User: What surface does this nanobody cover on its target, an anti-sigma factor antagonist from Alphaproteobacteria?

Target sequence: MNMTEEMRGEVLVLRLAEARLDASKAPALREELIRRVEAGHDRIVLDLSATEFMDSSGLGALVSGLKRMGARGTLAIAGAQGAVARLFQLTRMDRVFALHPSTDAALAQFGV

Starting nanobody: EVQLVESGGGLVQAGGSLRLSCVASGITLEDSVNAWYRQPPGNERDWVATILDDVTVYADSVKGRFTVSRDNAKNTLYLQMNSLEPEDTATYYCWDFLANIWGQGTLVTVSS

Advisor: A mostly helical patch. The target's Leu59, Val63, Leu87, Leu90, Met93 and Val96 offer hydrophobic surface, alongside polar Ser56 and Thr91 and charged Asp55, Lys67, Arg92 and Arg95. Numbering is sequential along each chain, with no antibody scheme. All structures and outcomes here are computed, not measured. Each step applies swaps to the parent, the best nanobody so far, and is compared with it.

User: The first step is D31T with F97W. In CDR1, Asp31 grazes the target's Ser56; in CDR3, Phe97 rests on its Asp55, Ser56, Leu87, Leu90 and Thr91. What happens?

Advisor: Predicted affinity decreases, and no reliable pose emerges. Tryptophan may be too bulky for phenylalanine's place, though the Asp31 swap could also contribute. Neither is kept.

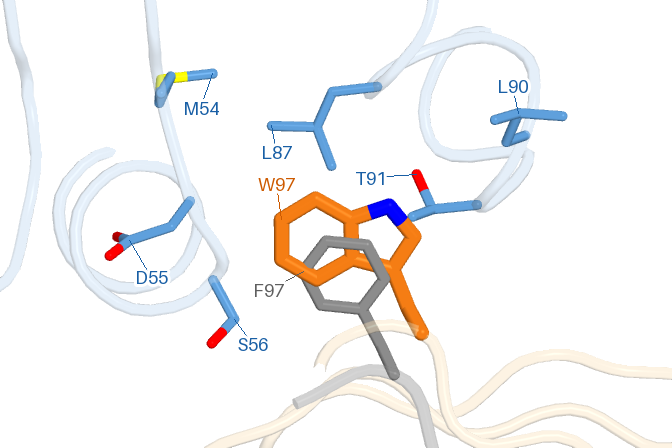
F97W near the target's Asp55, Ser56, Leu87, Leu90 and Thr91, with the old side chain gray, the new one orange and target residues blue. Only one of the repeated predictions is pictured each time, with dashes for its possible hydrogen bonds; the description keeps to bonds found in a majority of the models.

User: What about S32A with D54E? Ser32 brushes the target's Ser56, and Asp54 in CDR2 forms a salt bridge with its Lys67.

Advisor: The pair ranks lower, with no dependable placement on the target. Glutamate keeps the charge but reaches farther, which may spoil the bridge; losing the serine hydroxyl could matter too.

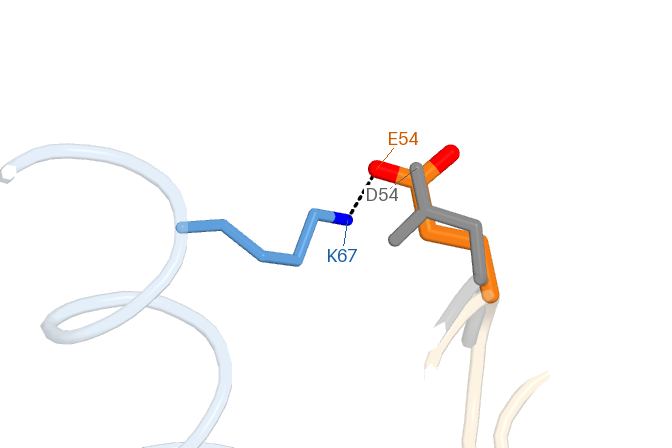
D54E beside the target's Lys67.

User: Next are D53E and L98I. Asp53 only skims the target's Val63, while Leu98 lies against its Ser56.

Advisor: This scores above the parent and replaces it. Glu53 forms a salt bridge with the target's Arg30, while Ile98 has little contact with Ser56. Glutamate's extra carbon plausibly brings the charge within reach of the arginine, although neither swap is tested alone.

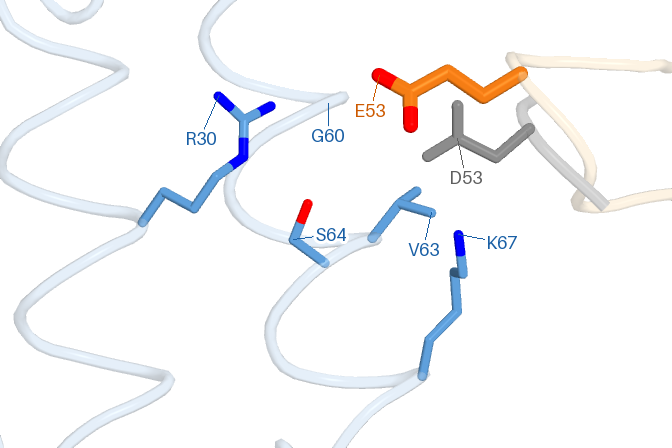
D53E among the target's Arg30, Gly60, Val63, Ser64 and Lys67.

User: And D31L with E53L? Asp31 now makes a backbone hydrogen bond to the target's Ser56, and Glu53 has that Arg30 bridge.

Advisor: Predicted affinity is about level, so the parent stays. Leu31 keeps the hydrogen bond, which needs no particular side chain. Leu53 trades the bridge for packing on the target's Gly60 and Val63, and Ile98 settles against Ser56. The added packing may offset the lost charge pair.

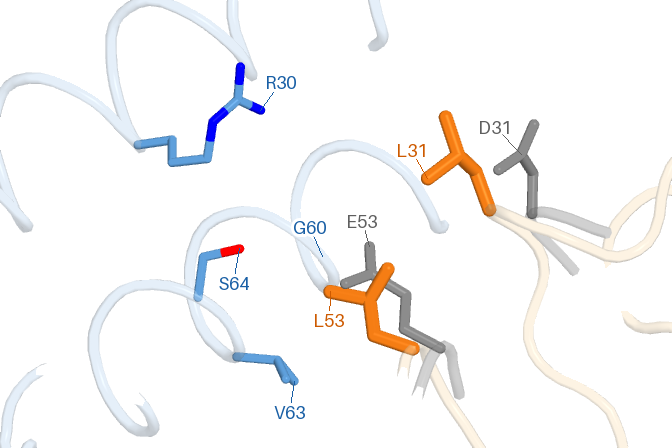
E53L and D31L, with the target's Arg30, Gly60, Val63 and Ser64.

User: Suppose D31L comes with V57L instead. Asp31 bonds to the target's Ser56, and Val57 in CDR2 sits against its Arg95 and Val96.

Advisor: The calculation strongly disfavors this and yields no trustworthy pose. Since Leu31 is tolerated in the previous step, suspicion falls on Leu57, which may be too long for the space.

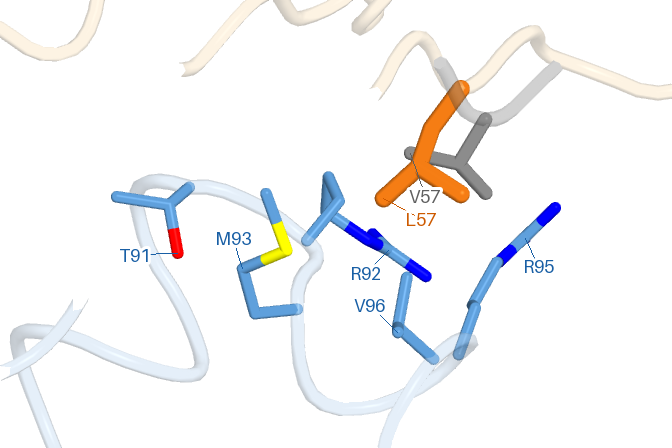
V57L near the target's Met93, Arg95 and Val96.

User: How do T50V and L52I fare? In CDR2, Thr50 hydrogen-bonds to the backbone of the target's Thr91, and Leu52 contacts its Leu59, Val63 and Met93.

Advisor: They rank far lower, and the binding mode becomes uncertain. Valine resembles threonine but lacks the hydroxyl for a hydrogen bond, while isoleucine branches closer to the backbone than leucine. Either change could upset the fit.

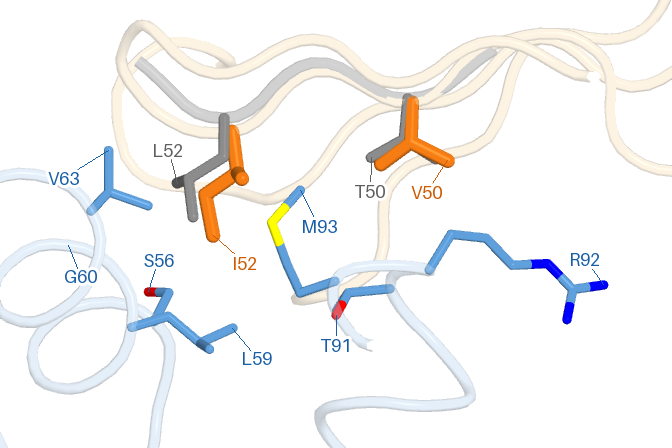
L52I and T50V overlaid on the parent's pose, near the target's Leu59, Val63, Thr91 and Met93.

User: Now Y58W and A59E. Both nanobody residues, Tyr58 and Ala59, touch the target's Arg95 only lightly in this parent.

Advisor: Predicted affinity decreases sharply, with no convincing complex. An acid near an arginine might seem attractive, but proximity does not guarantee a salt bridge. Such light contacts do not explain the loss.

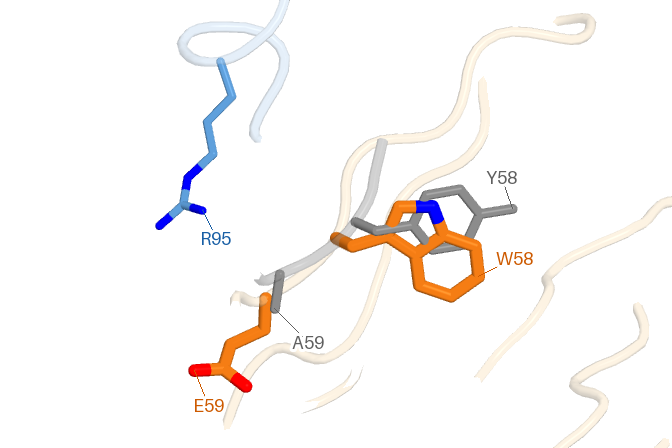
Y58W and A59E beside the target's Arg95.

User: What of E53D with V57W? Glu53 pairs with the target's Arg30, and Val57 leans on its Arg95 and Val96.

Advisor: The variant scores far below the parent and finds no settled pose. Aspartate probably gives up the bridge, but the starting design docks with Asp53, so the large tryptophan is the likelier obstacle.

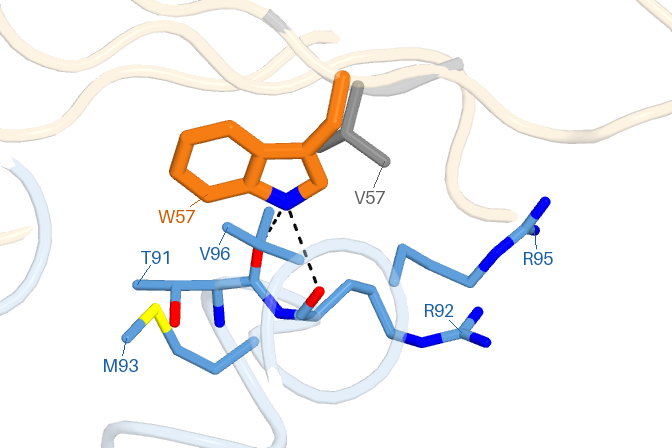
V57W near the target's Met93, Arg95 and Val96.

User: Then T50R with V57T, replacing the threonine that bonds to the target's Thr91 backbone and the valine against its Arg95 and Val96?

Advisor: That is computed to be highly unfavorable, without a credible pose. Arg50 would bring a long, positive side chain near the target's Arg92 and Arg95. Thr57 keeps valine's shape but puts a hydroxyl into a hydrophobic contact. Either could be responsible.

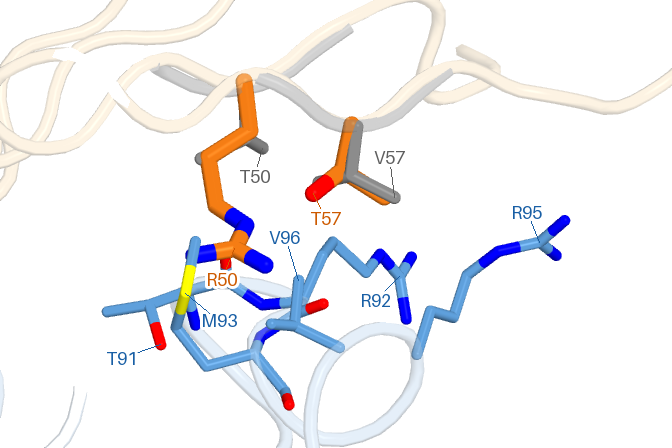
T50R and V57T overlaid on the parent's pose, near the target's Thr91, Arg92, Arg95 and Val96.

User: What if V57L is paired with W95F? Val57 contacts the target's Arg95 and Val96; the nanobody's Trp95, in CDR3, just reaches the target's Leu90.

Advisor: It ranks much lower, and its placement is unresolved. Every replacement of Val57 accompanies a lost pose, suggesting a snug site for a small nonpolar side chain. Each comes with a second swap, however, and here the smaller ring at 95 may also count.

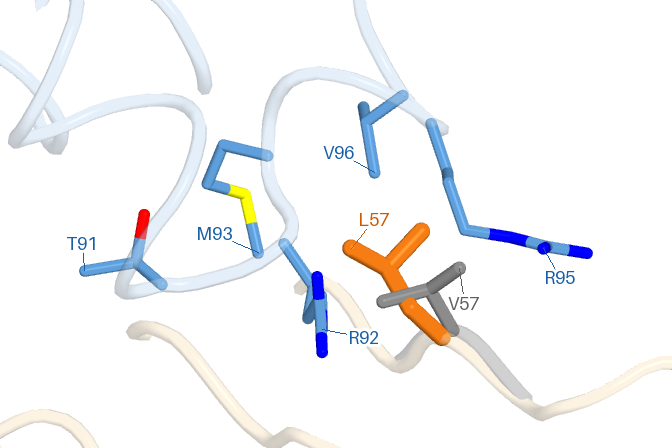
V57L overlaid on the parent's pose, near the target's Arg95 and Val96.

User: Take F97L with I98E. Phe97 covers the target's Leu87, Leu90 and Thr91, and Ile98 has slight contact with its Ser56.

Advisor: Predicted affinity increases, and this becomes the parent. Leu97 packs on Leu87. Glu98 lies against Ser56 and hydrogen-bonds to both its side chain and backbone, which may outweigh sitting near the target's like-charged Asp55. The nanobody's backbone bond to Ser56 moves from Asp31 to Val33, and its Tyr37 gains a bond to the target's Leu90 backbone. The two swaps' contributions cannot be separated.

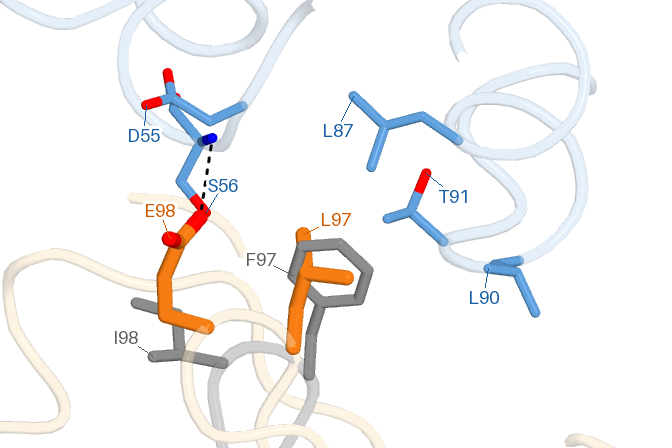
F97L and I98E with the target's Asp55, Ser56, Leu87, Leu90 and Thr91.

User: How about S32H and V33Y in CDR1? Ser32 grazes the target's Ser56; Val33 makes that backbone bond and touches Ser56 and Thr91.

Advisor: The pair is heavily disfavored by the calculation. His32 holds no stable contact. Tyr33 packs on Thr91 and bonds to its backbone, but the nanobody's Thr50 loses its own bond there, and Leu52 leaves the target's Met93. Glu98 moves away from Asp55, apparently without enough benefit. The tyrosine seems to displace its neighbors.

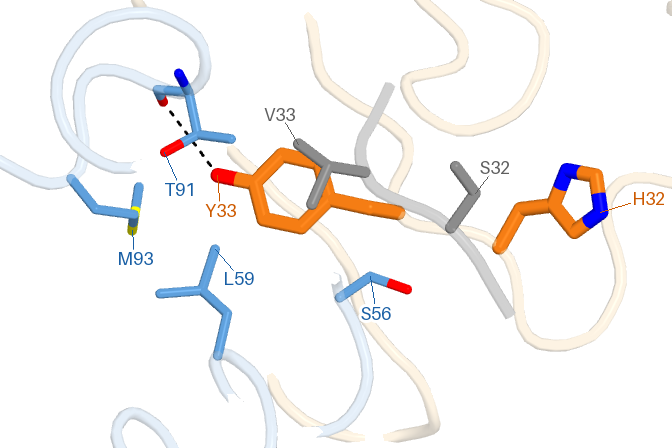
V33Y and S32H near the target's Ser56, Leu59, Thr91 and Met93.

User: And S32A with L52P? Ser32 is marginally in touch with the target's Ser56, while Leu52 rests on its Leu59 and Met93.

Advisor: This scores well below the parent, with no reliable docking. Proline shortens the hydrophobic side chain and constrains the backbone, so it may distort CDR2. Still, S32A appears in both steps alongside a lost pose and cannot be cleared.

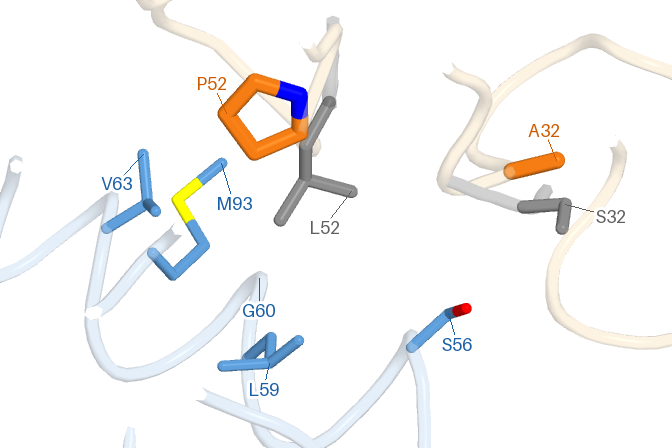
L52P and S32A overlaid on the parent's pose, near the target's Ser56, Leu59 and Met93.

User: Consider S32D with A99G. Ser32 skims the target's Ser56, and Ala99 in CDR3 has no lasting target contact.

Advisor: The result ranks higher, and both swaps carry forward. Asp32 still only skims Ser56, and Gly99 makes no stable contact. The backbone bond to Ser56 returns from Val33 to Asp31, while Tyr37 loses its bond to the target's Leu90 and Leu52 loses contact with its Met93. These contacts do not explain the gain; altered loop shape is one possibility.

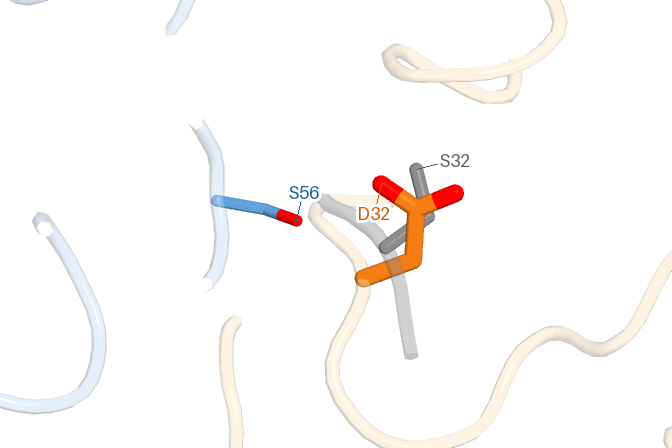
S32D beside the target's Ser56.

User: What do V33I and L52F do? Val33 sits on the target's Thr91, and Leu52 on its Leu59 and Val63.

Advisor: Predicted affinity decreases greatly. Ile33 keeps Thr91, Phe52 adds the target's Gly60 to leucine's contacts, and Tyr37 regains its bond to Leu90. But Glu53 loses the Arg30 bridge, and the nanobody's Val55 lifts off the target's Val63 and Lys67. The added bulk probably pushes CDR2 out of place.

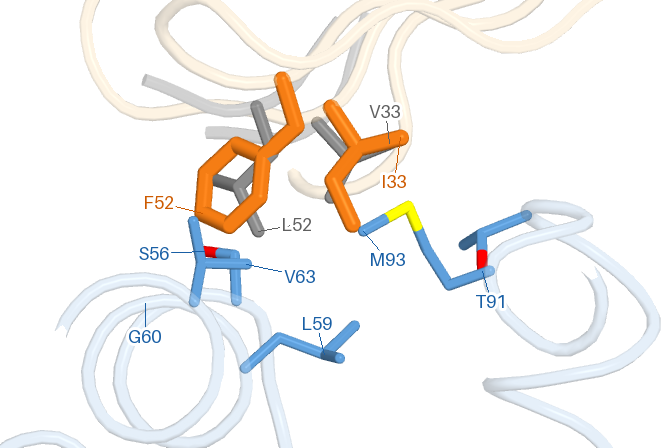
L52F and V33I near the target's Leu59, Gly60, Val63 and Thr91.

User: What about L97V with E98H? Leu97 now touches the target's Leu87 and Thr91, and Glu98 hydrogen-bonds to its Ser56, close to Asp55.

Advisor: The change is computed to be very unfavorable. The shorter Val97 keeps Thr91 but misses Leu87, and His98 makes no persistent contact. Backbone bonds from Asp31 to the target's Ser56 and from Tyr58 to its Arg95 also disappear. Relieving the repulsion with Asp55 seems poor compensation for those losses.

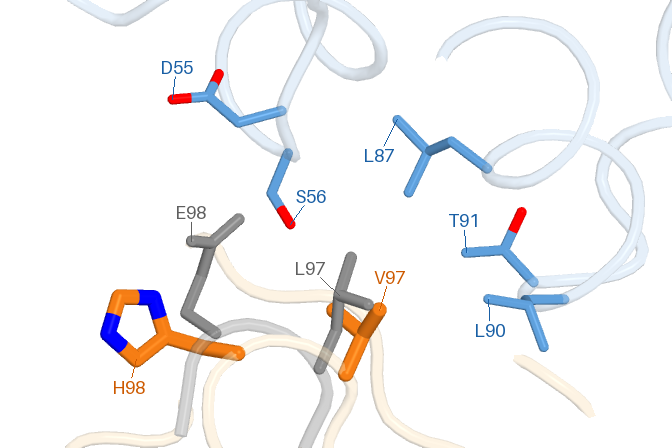
L97V and E98H with the target's Asp55, Ser56, Leu87 and Thr91.

User: And V33Y with L52M? Val33 contacts the target's Thr91, and Leu52 its Leu59 and Val63.

Advisor: They rank far below the parent, leaving no believable pose. Tyrosine may again crowd the area around Thr91, and flexible methionine may not reproduce leucine's fit.

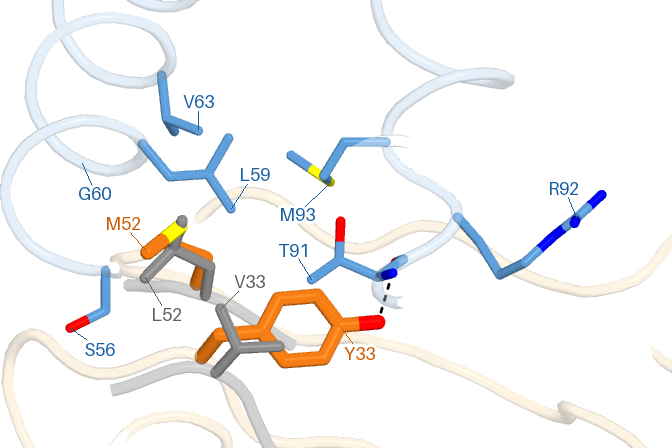
L52M and V33Y near the target's Leu59, Val63, Thr91 and Met93.

User: Which design comes out best overall?

Advisor: The parent formed by S32D and A99G. It also carries D53E, F97L and L98E relative to the start, ranks far above that design, and has a confidently predicted interface.

Final nanobody: EVQLVESGGGLVQAGGSLRLSCVASGITLEDDVNAWYRQPPGNERDWVATILEDVTVYADSVKGRFTVSRDNAKNTLYLQMNSLEPEDTATYYCWDLEGNIWGQGTLVTVSS

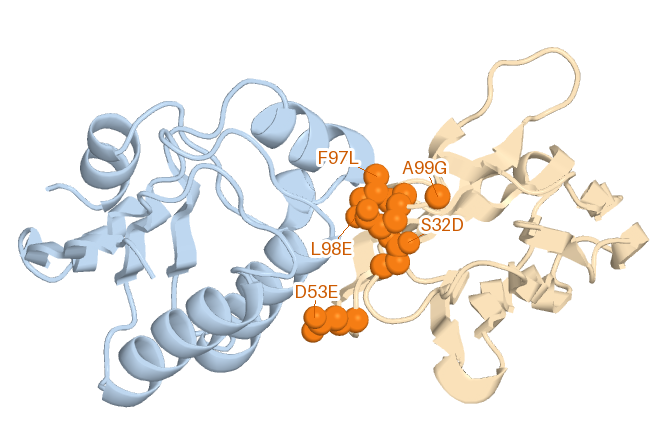
The whole final complex, with the target pale blue, the nanobody pale orange and side chains that differ from the start as orange spheres.

User: So what does this target want from a binder?

Advisor: The predictions favor compact hydrophobic side chains in the middle: the nanobody's Leu52 on the target's Leu59 and Val63, Val55 on Val63, Lys67 and Val96, Val57 on Arg95 and Val96, Val33 on Thr91, and Leu97 on Leu87 and Thr91. The nanobody's Trp47 covers the target's Arg92 and Arg95, and its Trp95 meets Leu90.

Around these, they favor acids facing the target's positive charges: Asp54 with Lys67, Asp60 with Arg95, and Glu53 with Arg30, though leucine at 53 appears comparable. Hydrogen bonds complete the interface, from the nanobody's Thr50 to the Thr91 backbone, from Glu98 to Ser56, and from the backbones of Asp31 and Tyr58 to Ser56 and Arg95.

The calculations discourage extra bulk at nanobody positions 33, 52, 57 and 97, even modest reshaping of Leu52 or Val57, and removing the hydrogen-bonding groups of Thr50 or Glu98. Because the swaps come in pairs, each preference is an inference.